# Design review: a nanobody against a Hymenobacter outer membrane beta-barrel protein

Target, an outer membrane protein beta-barrel domain-containing protein from Hymenobacter: MARFYLLLLAASLGLAGTARAQTSNFSMYLGAGTVPVRASYAELLEQPTATQARGEYALTTVRSRAVLTTLGLAYDAPLWKISADQAVGLSLNVAGGLLGAPQEIYGFNGSAVLDFPEYVTWRYGCKATRESDRAWGVGVGAGYRYALYSLPFRSPSVLLEGARTFGRSNLYLRLTADLLPSRLYADYSSEGPVEAVSIRQQLTAVMGLSF

Starting nanobody, numbered sequentially along the chain: QVQLQESGGGLVQAGGSLRLSCAASGSTYGIGSMGWYRQAPGKEREFVAGISRDGATNYADSVKGRFTISRDNAKNTVYLQMNSLKPEDTAVYYCAVRRVRFNLGLGYTRTDENYWGQGTQVTVSS

Backbone model:
Amino acid sequence: MARFYLLLLAASLGLAGTARAQTSNFSMYLGAGTVPVRASYAELLEQPTATQARGEYALTTVRSRAVLTTLGLAYDAPLWKISADQAVGLSLNVAGGLLGAPQEIYGFNGSAVLDFPEYVTWRYGCKATRESDRAWGVGVGAGYRYALYSLPFRSPSVLLEGARTFGRSNLYLRLTADLLPSRLYADYSSEGPVEAVSIRQQLTAVMGLSF
Amino acid sequence: QVQLQESGGGLVQAGGSLRLSCAASGSTYGIGSMGWYRQAPGKEREFVAGISRDGATNYADSVKGRFTISRDNAKNTVYLQMNSLKPEDTAVYYCAVRRVRFNLGLGYTRTDENYWGQGTQVTVSS
Repeated sequence: MARFYLLLLAASLGLAGTARAQTSNFSMYLGAGTVPVRASYAELLEQPTATQARGEYALTTVRSRAVLTTLGLAYDAPLWKISADQAVGLSLNVAGGLLGAPQEIYGFNGSAVLDFPEYVTWRYGCKATRESDRAWGVGVGAGYRYALYSLPFRSPSVLLEGARTFGRSNLYLRLTADLLPSRLYADYSSEGPVEAVSIRQQLTAVMGLSF
Repeated sequence: QVQLQESGGGLVQAGGSLRLSCAASGSTYGIGSMGWYRQAPGKEREFVAGISRDGATNYADSVKGRFTISRDNAKNTVYLQMNSLKPEDTAVYYCAVRRVRFNLGLGYTRTDENYWGQGTQVTVSS
């Protein structure tokens, strides 16, 4: 992974050094988002012994909010140019992330997540087409977020984006919202059954820079 | 790691009362159920009482009606109120705490960790 990003960065710097001042369809981004988690699981009250095969369990419900931090690559390209300043297009994204949990439900160290938010977009201004001469741009989009947590997660998702030219690049801020919760069930547990685990509607903020 | 500090044991006359406490410290994320076990000389360790994070309780038949378990989640502390003590209750009492962790990223796991206190002696004289 690191060698791939280094090669991609080196290729981008080389192209930027030889190309005229134009924005690229590729960008890198950093993201942070909240991941609301609700879990109902069986909690052992009385341990089994060598002479008693069954433990005693109680159902416990825990609500928590984890944070997902991501580093990603985006490809943003027009499909239908309405004008030099306006287009319908695609945003294809891939990111790796680390999930941190607060005190009550926790994935820790090695809690990697792969994230694939994909959108159809409408953009106006500097990020809409390469021909735009605007200093600023805005965009909205709708699509699906696919992510690999412990189980596949998917939700309809929307984005809102603001962009500004910055030298030969576009700097952008993107806000996204997942519209539906996604339920995850663990099929087993080491000590007892897990009744239900769900990831609720996620909100993310992304800052990116084209290269 | 969770560290447990037990207190409240000692010598008491039959019919008397004691209150045991066990405070959890250190990495207290995901603390779930807490409970008490006891081990009398020459016997295996046996369950006394347990309490879930949400307050559901379970008691051994030998202590029902006499012992009450409670907890303070803000202090990560479990208590055992022992009333109407009998000489048969003489044992080393151990605090037990479970910590439940979920890895919700790639490679799902649920890890239940058990932590035990060092024990506190309860002696009931006739």

The starting nanobody meets two parts of the target. Its framework and CDR2 lie along the stretch from target E43 to Q47, which mixes acidic side chains with leucines. CDR3 reaches a more hydrophobic surface that includes target Y41, L114, L148 and V197, and pairs its backbone with target G107, A112 and S150. Every structure and binding outcome here is computed, not measured.

Each candidate mutates the parent sequence, meaning the best design up to that point.

1. D54L+N58K. In CDR2, D54 rests on target T60 and hydrogen-bonds to the T61 backbone, while N58 touches target L45 and E56 and hydrogen-bonds to E46. The variant is predicted to bind more strongly than the starting sequence and becomes the parent. L54 keeps the T60 contact, and K58 lies against target L45, E46 and E56. The pose shifts, bringing binder Y29 onto target G107 and F108. Removing a negative charge and adding a positive one plausibly suits this acidic surface, though neither mutation is tested alone.

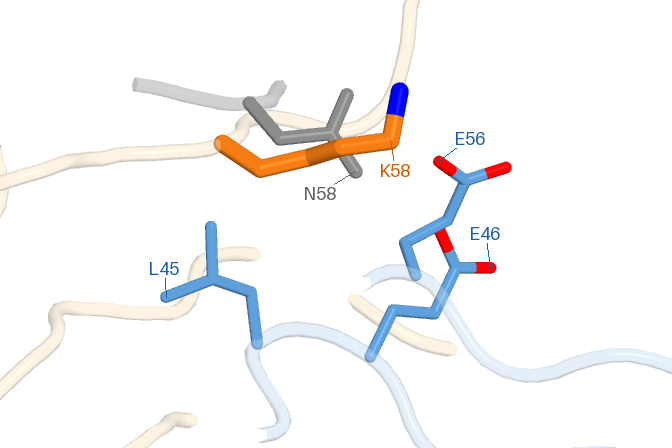
N58K beside target L45, E46 and E56, with the old side chain in gray, the new one in orange and target residues in blue. Throughout, dashed lines are the polar contacts of just the one model drawn; the text counts only contacts that most of the models share.

2. K58R+N103L. K58 lies against target L45, E46 and E56, and N103 in CDR3 only grazes target F108, N109 and S111. Predicted affinity drops, so the parent stays. R58 forms salt bridges with both glutamates, but L103 finds no steady partner, and its neighbors F102 and L104 lose backbone hydrogen bonds to target N109 and S111. Disturbing CDR3 may cost more than the salt bridges return.

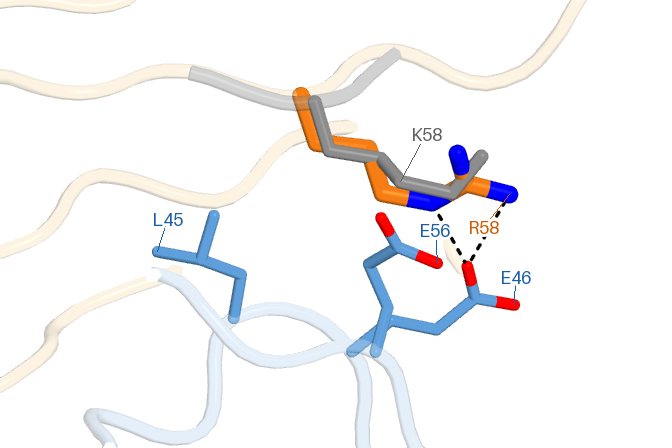
K58R with target L45, E46 and E56.

3. L106F+R110Q. In CDR3, L106 pairs its backbone with target A112 and packs against A112, V113, L114 and L148, while R110 forms a salt bridge with target E195. Against the parent sequence, the variant ranks higher for predicted binding, and both mutations carry forward. F106 retains target L114 and L148. Q110 settles on target G192 and V194 and hydrogen-bonds to the V194 backbone, and binder V100 and F102 gain target P193 and V194 respectively. A closer fit along this target segment may explain the gain, but the credit belongs to the pair.

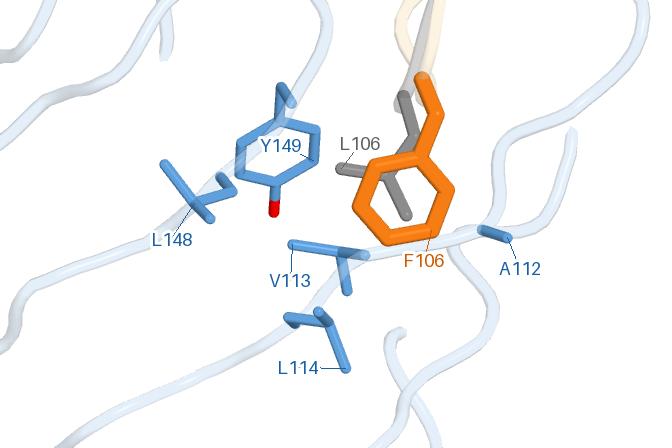
L106F among target A112, V113, L114, L148 and Y149.

4. S52N+L54R. In CDR2, S52 packs against target E43 and L54 against target T60. The modelled interface is worse than the parent's, and the pair is dropped. N52 adds a hydrogen bond to target E43, and R54 trades its packing for one to the target T61 backbone. Binder R53, between them, loses its backbone hydrogen bond to E43, which suggests that the new polar contacts displace a better arrangement.

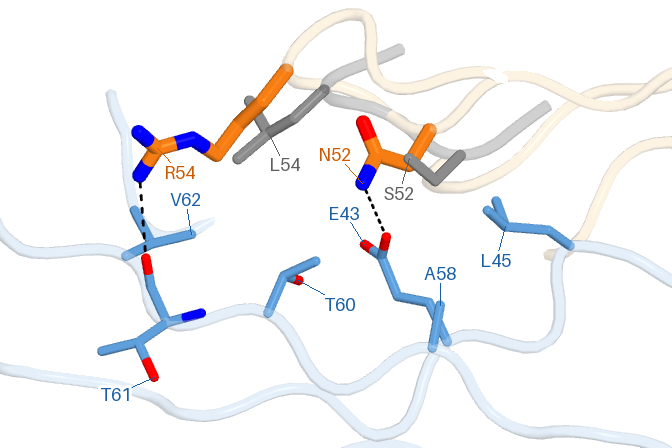
S52N+L54R near target E43, T60 and T61.

5. V100E+L104I. V100 sits against target Y106 and P193. L104 packs against target F108, L184 and V197 and pairs its backbone with S150. On this prediction, the mutations would weaken binding, so neither is kept. E100 retains only target P193, while I104 leaves the hydrophobic cluster and merely brushes target N109. Isoleucine branches closer to the backbone and may fit poorly here, although the new charge at 100 could also contribute.

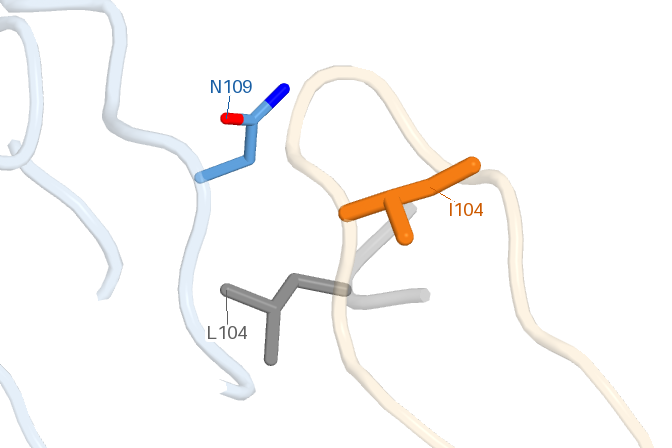
L104I near target N109, with the old binder laid onto the new pose.

6. Y108N. Binder Y108 packs against target S150 and Y185. Checked computationally, the mutation looks like a wash, and the parent stays. N108 keeps target S150 and touches and hydrogen-bonds to Y188. The aromatic ring appears dispensable, perhaps because a small polar group can make substitute contacts.

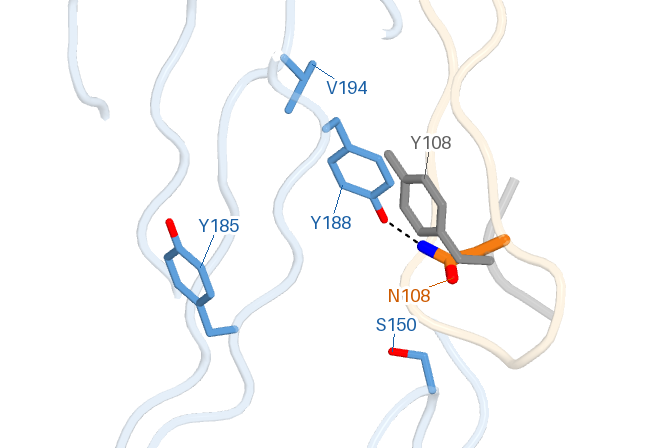
Y108N with target S150, Y185, Y188 and V194.

7. G50L. G50 in CDR2 makes only slight contact with target L45. The variant is predicted to bind far more weakly than the parent sequence and is discarded. L50 hardly reaches target L44, and framework F47 loses its packing against target L45 and E46. Glycine probably leaves room for this target strand to lie close, and a bulky side chain crowds it.

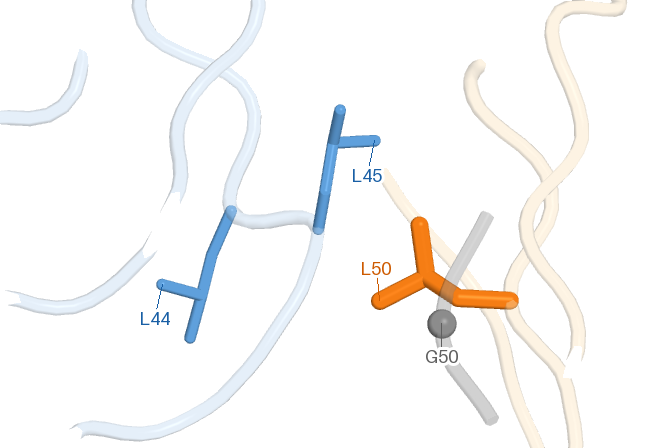
G50L beside target L44 and L45.

8. F102N+L104Y. F102 pairs its backbone with target G107 and N109 and packs against G107, F108 and V194. L104 occupies the cluster of target F108, L184 and V197. Predicted affinity falls sharply, and the parent stands. The model cannot place this variant reliably, so its contacts are unknown. Making one hydrophobic anchor polar while enlarging the other plausibly unseats CDR3, but the two effects cannot be separated.

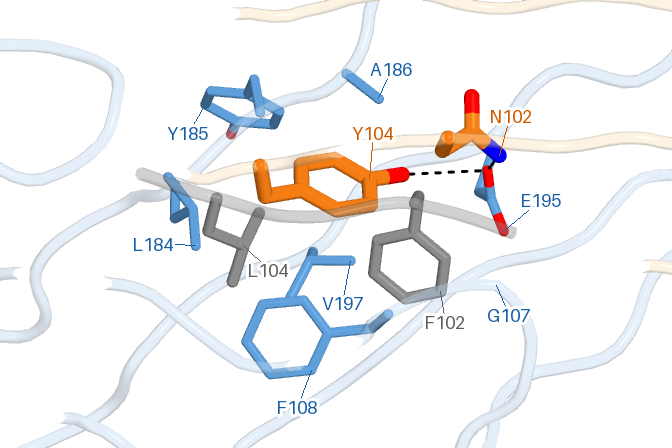
F102N+L104Y with target residues including G107, F108, L184 and V197.

9. Y108Q+D112S. Binder Y108 touches target S150 and Y185, and D112 touches target P193. The variant ranks about level with the parent for predicted binding and is not adopted. Q108 moves to target A186 and hydrogen-bonds to the D187 backbone, while S112 keeps P193. Position 108 again accepts an amide, and the charge at 112 seems unnecessary.

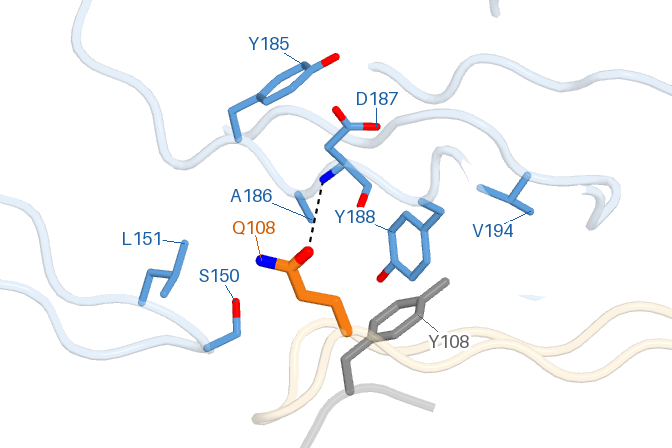
Y108Q with target residues including S150, Y185, A186 and D187.

10. V100R+Y108F. V100 rests on target Y106 and P193, and binder Y108 on target S150 and Y185. The computed interface is worse than the parent's, so both mutations are dropped. F108 in the binder keeps the tyrosine's partners. R100 forms a salt bridge with target E195 but leaves P193, and binder F102 and Q110 lose contacts at target V194. Since position 108 tolerates larger changes, arginine disrupting this packing is the likelier cause.

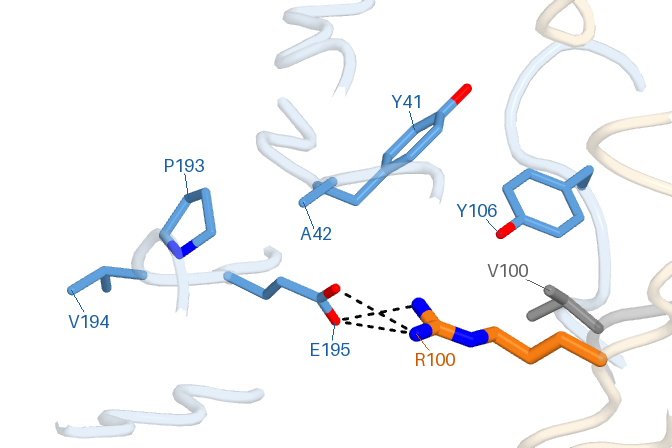
V100R with target residues including Y106, P193, V194 and E195.

11. R53Y. R53 hydrogen-bonds through its backbone to target E43 and packs against target Y106. On this prediction, tyrosine would make binding weaker, and arginine stays. Y53 keeps both interactions, so the local contacts do not explain the result. Losing a positive charge near target E43 and E104 is one possibility.

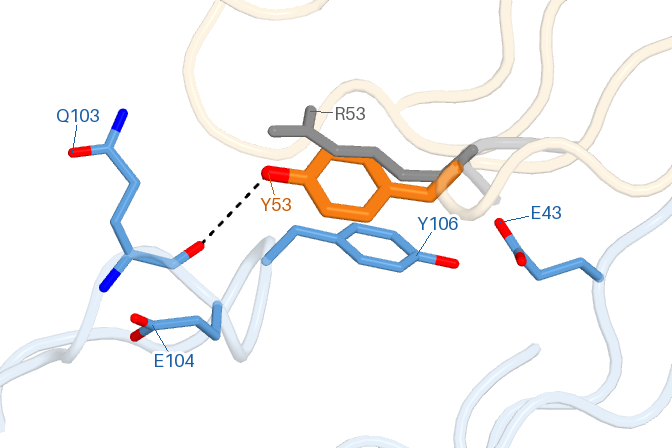
R53Y with target E43, Q103, E104 and Y106.

12. T57D+L104D. T57 in CDR2 only skims target L45, while L104 packs against target F108, L184 and V197 and pairs with the S150 backbone. In the model, this looks like a major downgrade, and it is discarded. Neither aspartate holds a steady contact, the pose shifts, and binder F102 loses its backbone pairing with target N109. A carboxylate probably cannot replace leucine in a hydrophobic cluster, and D57 may also be repelled by the acidic surface facing CDR2.

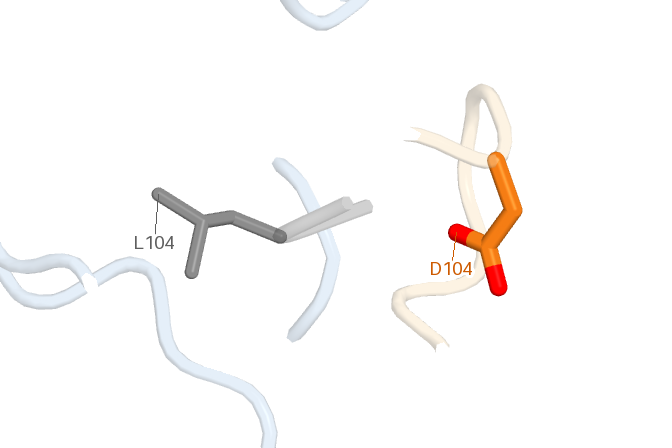
L104D, with the old binder laid onto the new pose and no target residue close enough to draw.

13. G107Q. Binder G107, in CDR3, has no steady contact with the target. The variant is predicted to bind more strongly than the parent sequence and replaces it. Q107 itself barely reaches target S150, but binder F102 gains target Y41 and V197, and L104 gains target I199. The benefit seems indirect: replacing a flexible glycine may favor a loop shape that seats both anchors more fully.

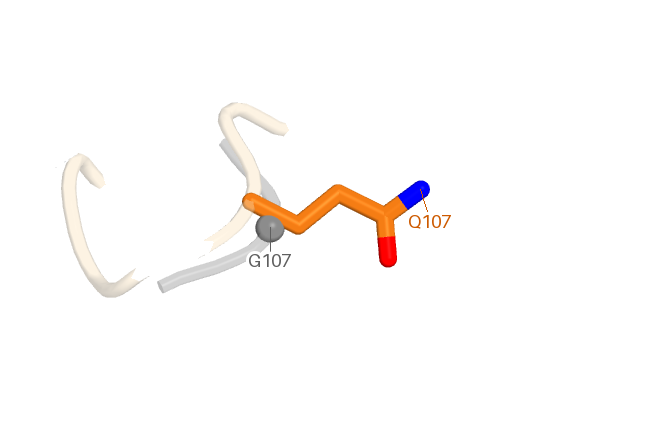
G107Q, with no target residue close enough to draw.

14. N103A+Y108W. N103 now packs against target N109, and binder Y108 against target Y188. Predicted affinity is much lower, so the parent is retained. A103 only grazes target G110 and A186, and W108 lies on target Y185 and A186. Binder R101 loses its hydrogen bond to target N109, and S33 its backbone hydrogen bond to E43. Both candidates that replace N103 fare worse, hinting that it supports the loop, though tryptophan's bulk could be responsible here.

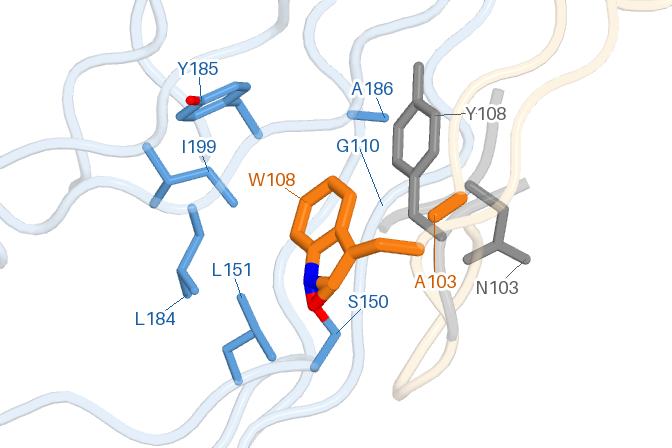
N103A+Y108W with target residues including G110, Y185 and A186.

15. Y29V+G105P. Y29 in CDR1 packs against target G107 and F108 and hydrogen-bonds to the F108 backbone. G105 makes backbone hydrogen bonds with target S150. The variant ranks far below the parent for predicted binding and is dropped. V29 barely reaches target N109, P105 loses the S150 hydrogen bonds, and binder V100 comes away from target Y106 and P193. Valine lacks tyrosine's reach and hydroxyl, while proline has no backbone NH and restricts the loop, so either could account for the loss.

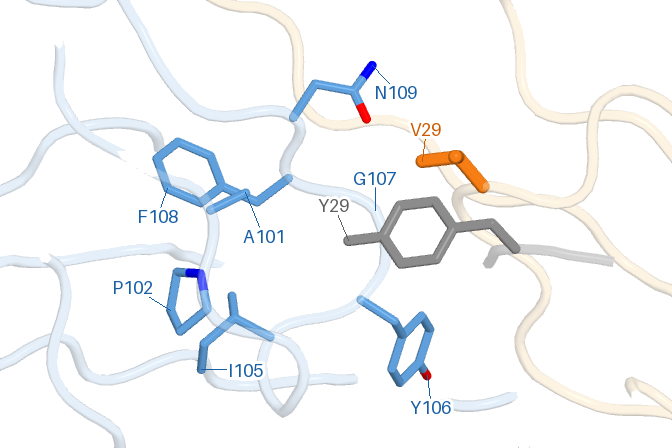
Y29V with target residues including G107, F108 and N109.

16. N114E. Binder N114, late in CDR3, lightly touches target Q47. The modelled interface is about as good as the parent's, and the parent stays. E114 gains a hydrogen bond to Q47, which seems to add little, perhaps because it is peripheral and competes with water.

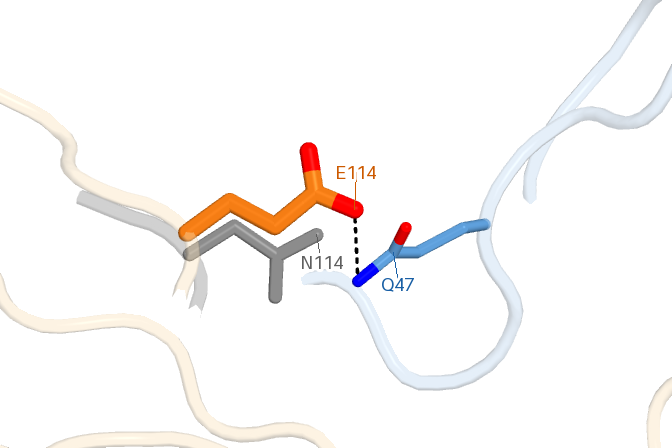
N114E beside target Q47.

The best design is candidate 13, carrying D54L+N58K+L106F+G107Q+R110Q. Its interface is predicted with confidence, and its computed binding is far better than that of the starting nanobody.

Final sequence: QVQLQESGGGLVQAGGSLRLSCAASGSTYGIGSMGWYRQAPGKEREFVAGISRLGATKYADSVKGRFTISRDNAKNTVYLQMNSLKPEDTAVYYCAVRRVRFNLGFQYTQTDENYWGQGTQVTVSS

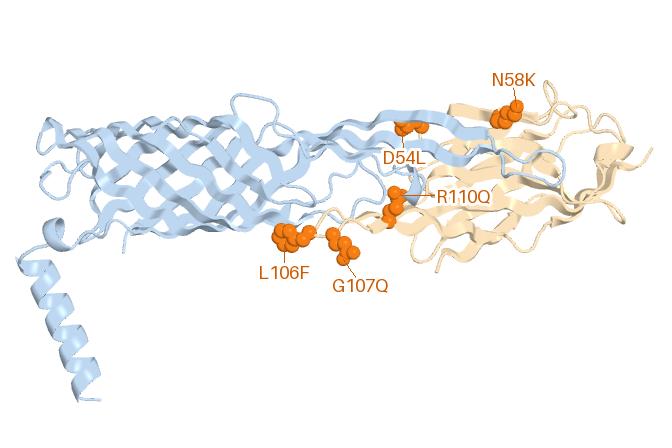
The final complex, with the target in pale blue, the binder in pale orange and side chains that differ from the start as orange spheres.

The predictions favor a CDR3 anchored by hydrophobic side chains and backbone pairing. Binder F102 covers target Y41, F108, V194 and V197, and L104 fits against target F108, L184, V197 and I199. Every candidate that replaces L104 fares worse, although each carries a second mutation. Around these anchors, the favored design has a small hydrophobic residue at 100, asparagine at 103, glycine at 105 to pair with target S150, phenylalanine at 106 against target L114, and glutamines at 107 and 110. Y29 adds an aromatic contact with target F108.

Along the acidic strand from target E43 to E46, the predictions favor glycine at 50 beside framework F47, arginine at 53, and leucine at 54 together with lysine at 58. Binder positions 108, 112 and 114 accept the polar substitutions tried with little change. The predictions argue against bulk at 50 and, less directly, against charge at 100 or 104 and proline at 105. They also give no reason to chase salt bridges at the expense of packing or backbone hydrogen bonds, since several candidates gain one and still rank lower.